# Fitting an antibody to glucose 1-dehydrogenase 1

A lysine stands in a loop just past the end of a helix in bacterial glucose 1-dehydrogenase 1, and the starting antibody Fv gathers its first and third heavy-chain loops around it. Every structure and binding effect described here is computed, and none has been measured.

Target sequence: MKRLEGKTAIVTGAAQGLGEAIAIRLAKEGCAGVTLADLQTEKAQAVAQGIEAESPWCKTLVVKCDVTSEADVIEMVQRHLQAFGKLDIMVANAGILIAHDITEFPADQWKRW

Starting antibody: VH: QVQLVQSGAEVKKPGASVKVSCKASGYTFTDHPMHWVRQAPGQGLEWIGKIIPLKGDTHFNQKFEDRATLTVDRSTSTVYMELSSLRSEDTAVYYCAKQHLKALDYWGQGTTVTVSS VL: DIQMTQSPSSLSASVGDRVTITCRTSGNDKWGIAWYQQKPGKAPKLLIYNADKLADAVPSRFSGSGSGTDYTLTISSLQPEDFATYYCQHGDGYTFTFGGGTKVEIK

This is the structural model for those sequences.
Amino acid sequence: MKRLEGKTAIVTGAAQGLGEAIAIRLAKEGCAGVTLADLQTEKAQAVAQGIEAESPWCKTLVVKCDVTSEADVIEMVQRHLQAFGKLDIMVANAGILIAHDITEFPADQWKRW
Amino acid sequence: QVQLVQSGAEVKKPGASVKVSCKASGYTFTDHPMHWVRQAPGQGLEWIGKIIPLKGDTHFNQKFEDRATLTVDRSTSTVYMELSSLRSEDTAVYYCAKQHLKALDYWGQGTTVTVSS
Amino acid sequence: DIQMTQSPSSLSASVGDRVTITCRTSGNDKWGIAWYQQKPGKAPKLLIYNADKLADAVPSRFSGSGSGTDYTLTISSLQPEDFATYYCQHGDGYTFTFGGGTKVEIK
């Protein structure tokens, strides 16, 4: 019984730091799919491999994305939908954007924006 | 509250085309791919293809790739399936269905397409 | 292309029986395995997704299991309303494939 069971998420800036920590936590909380979006795709791939090892219910996708490019962001979401079949949660570089169905995620990470 | 409402039954002659609509409500239209599945009388389910409404990218069952077209009108949350060069074996009920993860959780009511001389 | 072999193609059983339907796939993404129930004249209804997760409002007598290439839908105690055709399905993010169906008839 996991809080985010069956949810899917995109995390930008996921190659290191807060984004990495958030992606790991979302997977541990039960996400079925997590897209790790970053310009540093080799580092993001290492994070993705660690997530799949520790959270085997969660599939990952690494996307190279410049978050200042509208075209890159649209392509990022398109690829996420292709891989996982829905989008529930979008976490922006500066924090967490929690989509509808999630009420227990720590709000302090959200407020850093 | 998710609803997929399809256009009404169609009767067509061989060689014609048919265009079936599927209007979605009750969820964020661009957050989920939309699929089309058909079922000939007395037969099983046959996947036709899908469209991802955000950019409109499509993927098809190879059998239909040359004859099927999927399009979307994002302003009305509507997907269209067009099948050309109709044959009698295209007589079937055509369903739209919403993707959820790697499954199809909500289905339209079905549209009967009859192809007869 | 993923191939799905579903068996049996039909079966007859009595109310209260345990019913097992199997699906063999040439692919192997467990997360892409789903099961559907279809009653005559109606659209299919999702029963199971991710191979073993029960869909909303589906009775607990339905369960899914399996891994690798072999997957099973089980009805633990068949009810009169379970008369239907059942389909397995595999999706891999690009294409979907349905099994041939299993018609369940209640004696």
């Amino acid at each position: 019984m996991k809080r985010l069971e069956g949810k899917t998420a995109i995390v930008t800036g996921a190659a290191q730091g807060l984004g990495e920590a958030i992606a790991i936590r979302l997977a541990k909380e039960g996400c079925a799919g997590v897209t790790l979006a970053d310009l540093q795709t080799e580092k993001a791939q290492a994070v993705a491999q660690g997530i799949e090892a520790e959270s085997p219910w969660c599939k990952t996708l690494v996307v190279k994305c410049d978050v200042t490019s509208e075209a890159d962001v649209i392509e990022m979401v398109q690829r996420h939908l292709q891989a996982f079949g829905k989008l529930d949660i979008m976490v922006a570089n500066a924090g967490i954007l929690i989509a509808h169905d999630i009420t227990e995620f720590p709000a302090d990470q959200w407020k850093r924006w | 509250q998710v609803q997929l409402v399809q256009s009404g039954a169609e009767v067509k002659k061989p060689g014609a085309s048919v265009k079936v609509s599927c209007k979605a409500s009750g969820y964020t239209f661009t957050d989920h791919p939309m699929h089309w599945v058909r079922q000939a009388p007395g037969q099983g389910l046959e996947w036709i293809g899908k469209i991802i409404p955000l950019k409109g990218d499509t993927h098809f069952n190879q059998k239909f790739e040359d004859r099927a077209t999927l399009t979307v009108d994002r302003s009305t949350s509507t997907v269209y399936m067009e099948l050309s060069s109709l044959r009698s074996e295209d007589t079937a009920v055509y369903y739209c269905a919403k993707q959820h993860l790697k499954a199809l959780d909500y289905w339209g009511q079905g549209t009967t397409v009859t192809v007869s001389s | 292309d993923i191939q799905m072999t579903q068996s049996p193609s039909s079966l007859s059983a009595s109310v209260g029986d345990r019913v097992t339907i199997t699906c063999r796939t040439s692919g192997n993404d467990k997360w892409g395995i789903a099961w559907y129930q279809q009653k005559p004249g109606k659209a299919p209804k999702l029963l199971i997704y991710n191979a073993d997760k029960l869909a909303d409002a589906v009775p607990s007598r339905f369960s899914g299991s399996g891994s690798g290439t072999d997957y099973t839908l089980t009805i633990s105690s068949l009810q009169p309303e379970d008369f239907a055709t059942y389909y397995c399905q595999h999706g891999d993010g690009y294409t979907f494939t349905f099994g041939g169906g299993t018609k369940v008839e209640i004696k």

Numbering runs sequentially along each chain. Each variant is built from, and compared with, the incumbent, meaning the best design so far.

## 1. Heavy-chain position 31

Were the binder to carry phenylalanine in place of heavy-chain Asp31, how would it fare? Likely better than the starting design. The aspartate's contact is a backbone-to-backbone hydrogen bond with target Leu87. The phenylalanine instead rests against target Leu87 and Phe105, greasy neighbors that plausibly suit a ring better than a charge. Heavy-chain Leu54 also gains contact with target Gln78. This variant becomes the incumbent.

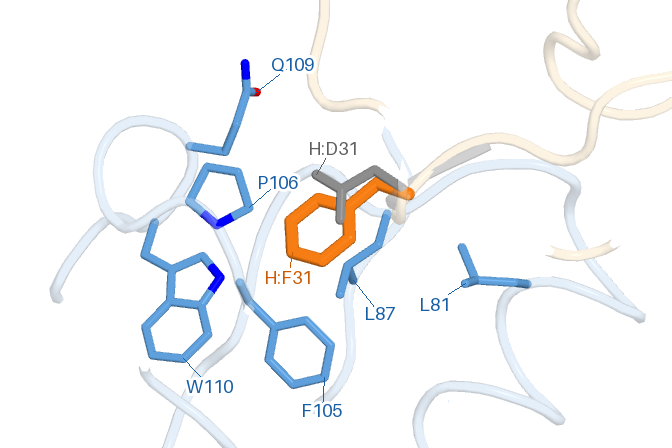
Phenylalanine in place of heavy-chain Asp31 near target Leu87 and Phe105, with the old side chain gray, the new one orange and target residues blue. Each close-up shows one of several predicted models, with close polar atoms joined by dashes; some don't hold up in repeat predictions, and the text doesn't count them.

## 2. Heavy-chain position 31

Is arginine in place of heavy-chain Phe31 a good idea or a bad one? A bad one, as predicted binding drops sharply. The ring's fit against target Leu87 and Phe105 gives way to a complex that cannot be modelled reliably. This nonpolar patch seems to prefer phenylalanine to either charge tried, and Phe31 stays.

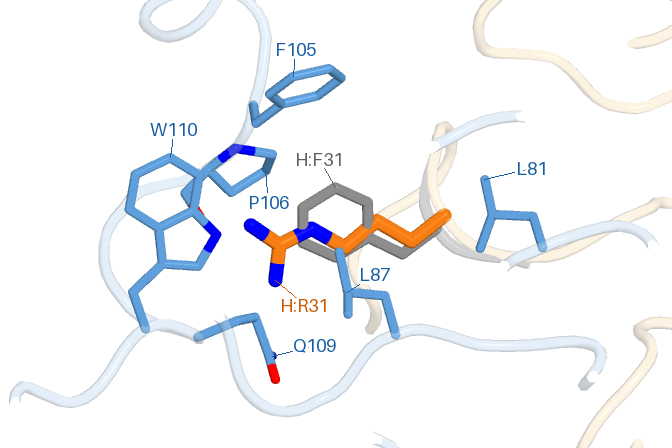
Arginine in place of heavy-chain Phe31, overlaid on the earlier pose near target Leu87 and Phe105.

## 3. Heavy-chain positions 99 and 101

How would you describe the impact of glutamate in place of heavy-chain Gln99 together with threonine in place of heavy-chain Leu101? Negative, most likely. Glutamate keeps the glutamine's contact with target Gly85. Leucine lies against target Ala32 and Lys86, whereas the shorter threonine only grazes that area. New hydrogen bonds from heavy-chain Lys102 to the backbone of target Gln82 and Ala83 do not rescue the pair. This variant alone cannot apportion blame, and neither edit is kept.

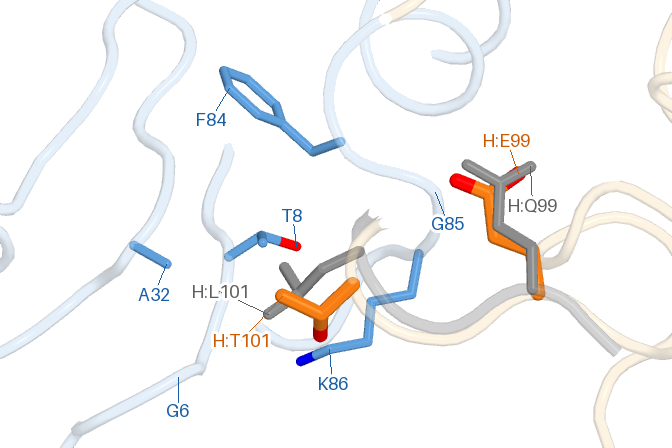
Glutamate in place of heavy-chain Gln99 and threonine in place of heavy-chain Leu101, near target Ala32, Gly85 and Lys86.

## 4. Light-chain position 94

Is it true that phenylalanine in place of light-chain Tyr94 would leave binding unaffected? Yes, essentially unaffected in the prediction. Both rings lean on target Gln82, which suggests that the tyrosine's hydroxyl adds little. The incumbent keeps Tyr94.

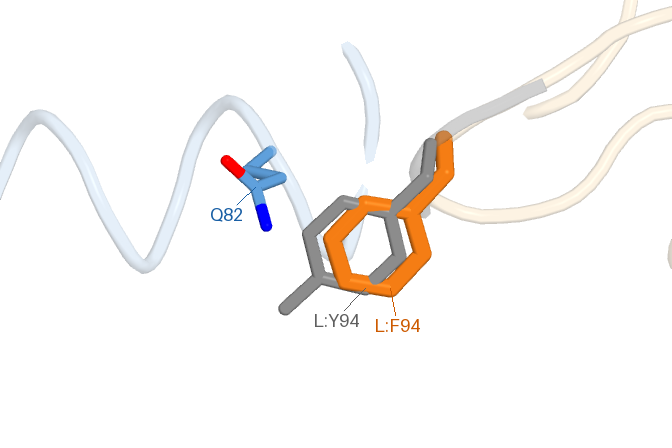
Phenylalanine in place of light-chain Tyr94 beside target Gln82.

## 5. Heavy-chain position 57

Does leucine in place of heavy-chain Asp57 make a better binder than the incumbent? No, it is predicted to be much poorer. Aspartate hydrogen-bonds to target Gln78, which a leucine side chain cannot do, and the leucine merely brushes target Gln78 and Gln82. Heavy-chain Ile52 and Leu54 each lose a contact, and heavy-chain Lys55 loses its salt bridge to target Glu75, despite small gains elsewhere. Asp57 may therefore steady its whole loop against the target helix, and it is retained.

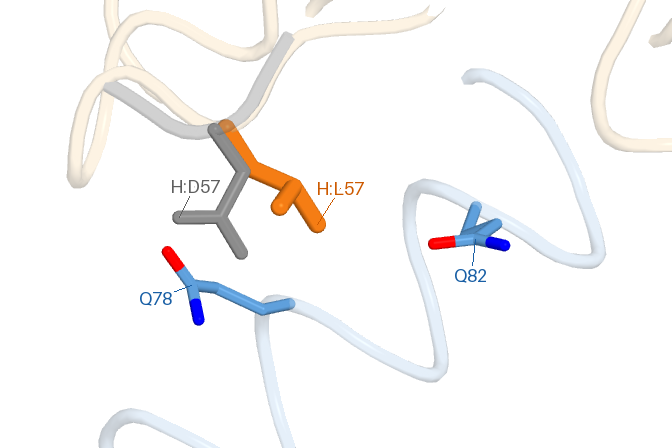
Leucine in place of heavy-chain Asp57 near target Gln78 and Gln82.

## 6. Heavy-chain position 28

Is isoleucine in place of heavy-chain Thr28 affinity-enhancing, affinity-reducing or affinity-neutral? Affinity-neutral, as computed. Threonine touches target Pro106, while isoleucine meets target Ile102 and Thr103. One small contact patch appears to be traded for another of similar worth, so Thr28 remains.

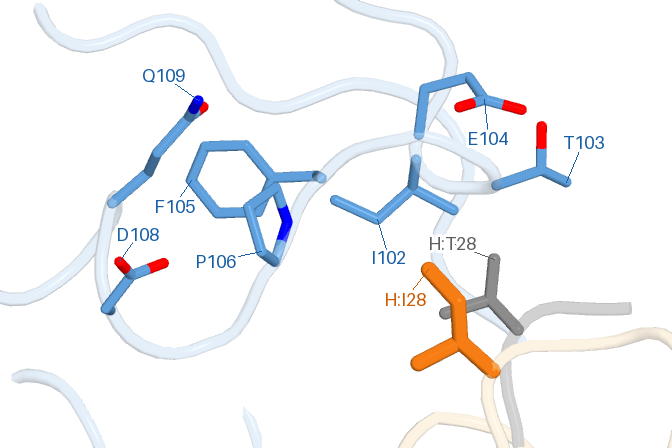
Isoleucine in place of heavy-chain Thr28 near target Ile102, Thr103 and Pro106.

## 7. Heavy-chain position 52

With valine in place of heavy-chain Ile52, how would the binder fare? Likely worse than the incumbent. Both side chains sit against target Gln78, Leu81 and Gln82, and the variant even adds hydrogen bonds elsewhere, so the contacts do not explain the loss. Valine, one carbon smaller, may fill the space less snugly. Ile52 stays.

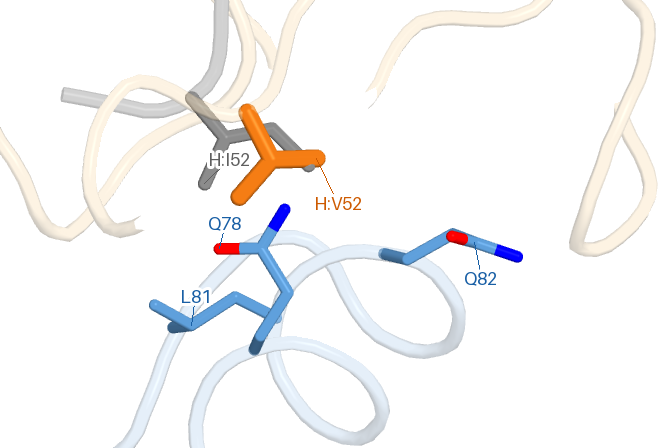
Valine in place of heavy-chain Ile52 against target Gln78, Leu81 and Gln82.

## 8. Heavy-chain positions 54 and 57

Is it a good idea to combine arginine in place of heavy-chain Leu54 with glutamate in place of heavy-chain Asp57? No, expected binding falls steeply. In the incumbent, Leu54 nestles among target Val77, Gln78, Leu81 and Phe105, and Asp57 hydrogen-bonds to target Gln78. The variant finds no dependable placement. A charge in that largely oily niche could be responsible, as could an acid too long for the hydrogen bond. Both edits are dropped.

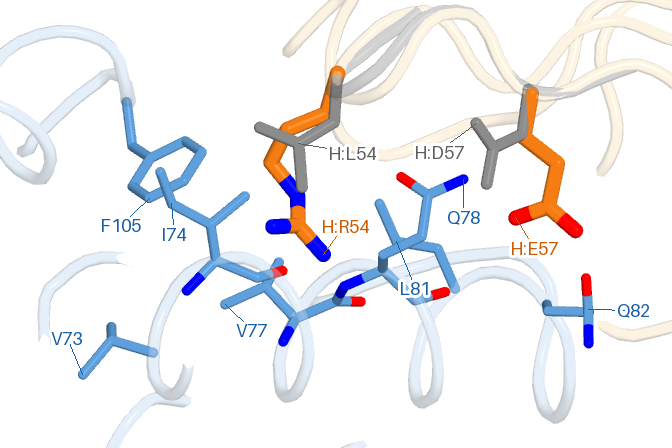
Arginine in place of heavy-chain Leu54 and glutamate in place of heavy-chain Asp57, overlaid on the earlier pose near target Val77, Gln78 and Leu81.

## 9. Heavy-chain positions 52 and 54

What is the impact of glutamate in place of heavy-chain Ile52 along with isoleucine in place of heavy-chain Leu54? Most likely negative, and the antibody docks differently. Glutamate only skims target Arg79 and Gln82, while the new isoleucine touches target Ile74 instead of the leucine's niche. Neither covers target Leu81 as both original residues do. Losing that nonpolar cover could explain the result, though the edits cannot be judged separately. The incumbent stands.

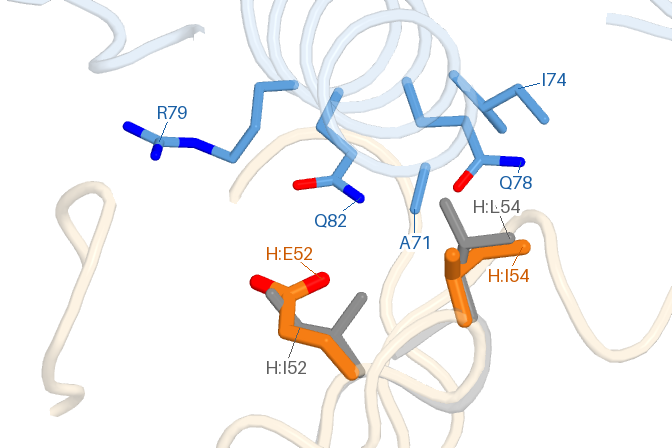
Glutamate in place of heavy-chain Ile52 and isoleucine in place of heavy-chain Leu54, with the old binder overlaid on the new pose near target Ile74, Arg79 and Gln82.

## 10. Heavy-chain position 101

Would asparagine in place of heavy-chain Leu101 leave binding unaffected? No, predicted binding drops a long way. Leucine contacts target Ala32 and Lys86, but with asparagine no trustworthy complex emerges. The two side chains branch at the same point, yet a polar amide is probably a poor partner for alanine's methyl group and lysine's hydrocarbon stem. Leu101 is kept.

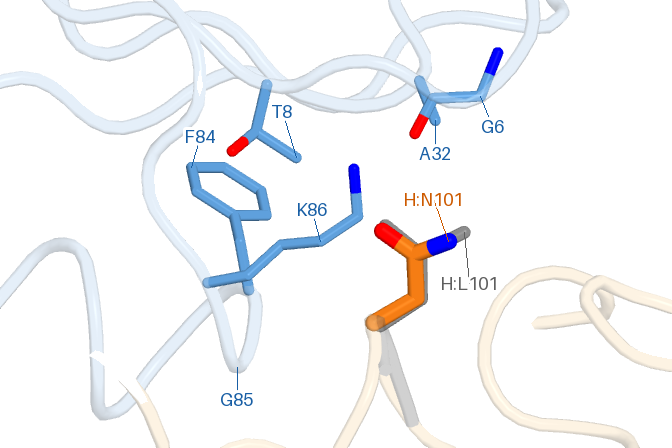
Asparagine in place of heavy-chain Leu101 near target Ala32 and Lys86.

## 11. Heavy-chain position 101

Does threonine in place of heavy-chain Leu101, on its own, give a better binder? No, a far poorer one is predicted. The leucine's hold on target Ala32 and Lys86 is replaced by an uncertain docking. Threonine, shorter and more polar, is thus enough to do harm without the Glu99 of variant 3. The contacts leave it unclear why that pair suffers less. The incumbent is unchanged.

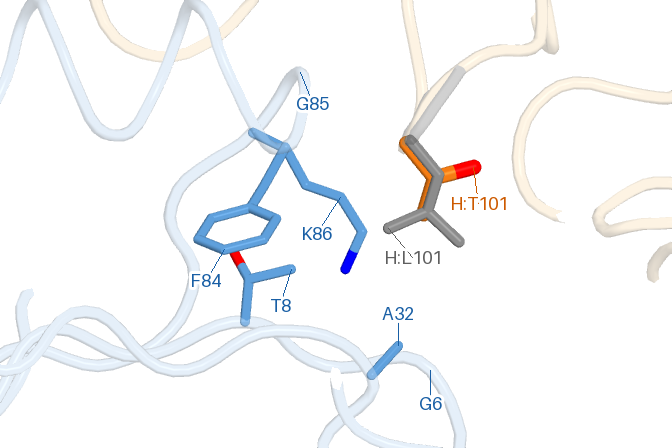
Threonine in place of heavy-chain Leu101 near target Ala32 and Lys86.

## 12. Heavy-chain position 101

Does valine in place of heavy-chain Leu101 enhance affinity, reduce it or leave it alone? It is computed to reduce affinity greatly, again with no reliable structure. Valine is nonpolar, so greasiness alone is insufficient. Taken with asparagine and threonine, this suggests that meeting target Ala32 and Lys86 takes both leucine's reach and its hydrocarbon tip. Leu101 stays.

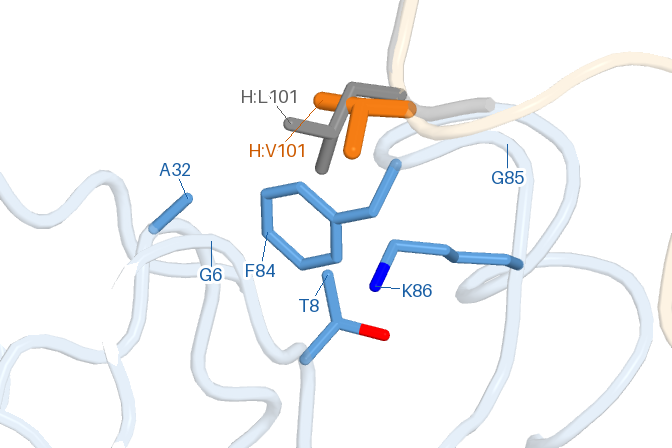
Valine in place of heavy-chain Leu101 near target Ala32 and Lys86.

## 13. Heavy-chain position 30

Were the binder to carry isoleucine in place of heavy-chain Thr30, how would it compare? Likely better than the incumbent. Threonine makes only glancing contact with target Leu81 and Glu104, whereas isoleucine settles against target Ala107 and Trp110. Heavy-chain Phe31 also gains target Val77 and Ile102, and heavy-chain Thr28 hydrogen-bonds to the backbone of target Ile102. The larger nonpolar side chain seems to seat the whole loop better. Ile30 joins Phe31 in the new incumbent.

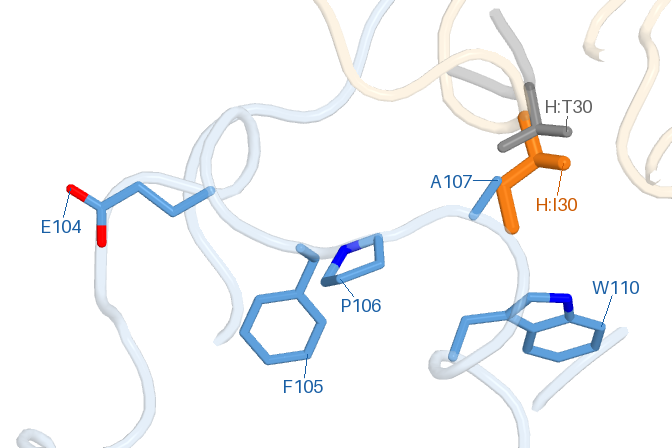
Isoleucine in place of heavy-chain Thr30 near target Glu104, Ala107 and Trp110.

## 14. Heavy-chain positions 59 and 99

Is tyrosine in place of heavy-chain His59, plus threonine in place of heavy-chain Gln99, a good idea or a bad one? A bad one, since modelled binding drops. Histidine scarcely reaches target Gln82, while tyrosine lies against it and forms a hydrogen bond. Threonine preserves the contact with target Gly85. These apparent merits do not explain the decline, though heavy-chain Thr28 does lose its bond to target Ile102. Neither edit can be singled out, and neither is kept.

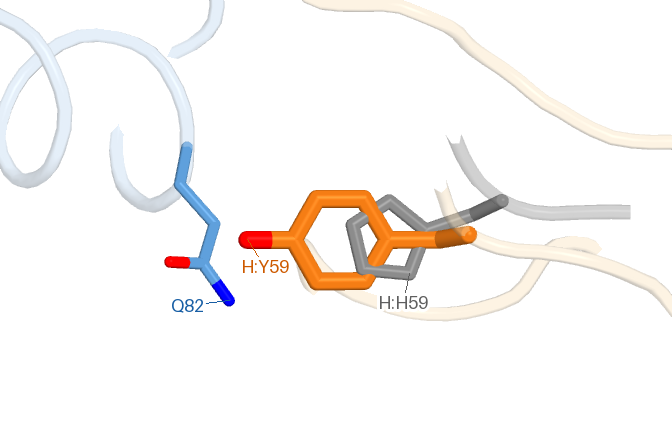
Tyrosine in place of heavy-chain His59 beside target Gln82.

## 15. Heavy-chain positions 33 and 104

How would you describe the impact of asparagine in place of heavy-chain Pro33 together with methionine in place of heavy-chain Leu104? Strongly positive, most likely. Proline simply rests on target Gly85 and has no backbone NH to donate. Asparagine keeps that contact, forms a backbone-to-backbone hydrogen bond with Gly85, and both touches target Leu81 and bonds to its backbone. Such chemistry should suit a helix end, where backbone groups are left unpaired.

Heavy-chain Lys50 and His100 gain hydrogen bonds to target Gln82 and Lys86 respectively, although light-chain Lys53 loses its salt bridge to target Glu5. Neither leucine nor methionine at heavy-chain 104 holds a lasting target contact, but an indirect effect is possible, so the credit belongs to the pair. Both edits are carried forward.

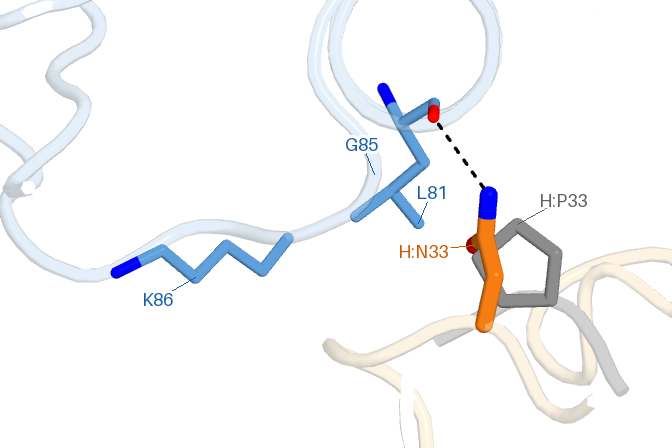
Asparagine in place of heavy-chain Pro33 near target Leu81, Gly85 and Lys86.

## What the target asks of a binder

The best design overall carries heavy-chain Ile30, Phe31, Asn33 and Met104. Its interface is modelled with confidence, and it is predicted to bind far better than the starting antibody.

Final sequence: VH: QVQLVQSGAEVKKPGASVKVSCKASGYTFIFHNMHWVRQAPGQGLEWIGKIIPLKGDTHFNQKFEDRATLTVDRSTSTVYMELSSLRSEDTAVYYCAKQHLKAMDYWGQGTTVTVSS VL: DIQMTQSPSSLSASVGDRVTITCRTSGNDKWGIAWYQQKPGKAPKLLIYNADKLADAVPSRFSGSGSGTDYTLTISSLQPEDFATYYCQHGDGYTFTFGGGTKVEIK

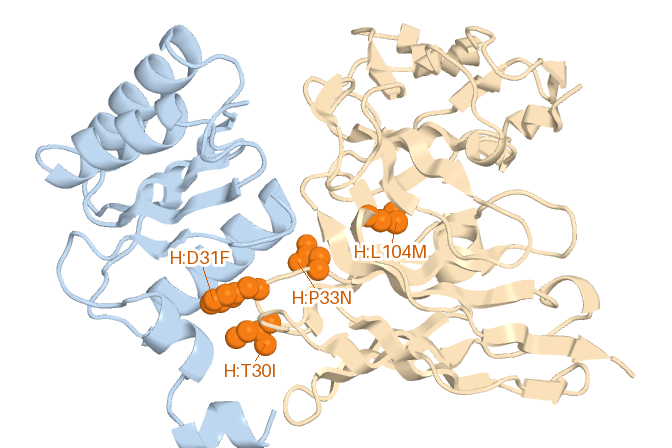
The final complex, with the target pale blue, the binder pale orange and the side chains that differ from the start as orange spheres.

The predictions favor nonpolar side chains of adequate size on the heavy chain: Phe31 against target Val77, Leu87 and Ile102, Ile52 and Leu54 over target Leu81, and Leu101 against target Ala32 and Lys86. They also favor heavy-chain Ile30, although its own contacts are absent from the final model.

Around this core they favor well-placed polar partners: heavy-chain Asp57 for target Gln78 and, in company with Met104, heavy-chain Asn33 for the backbone of target Leu81 and Gly85. Heavy-chain 28 and light-chain 94 each tolerate the one alternative tried.

The predictions disfavor charge at heavy-chain 31, a shorter or polar residue at 101, valine at 52 and leucine at 57. Charges at heavy-chain 52 and 54 also look risky, though they appear only in paired edits. An added hydrogen bond is, by itself, no guarantee of better predicted binding.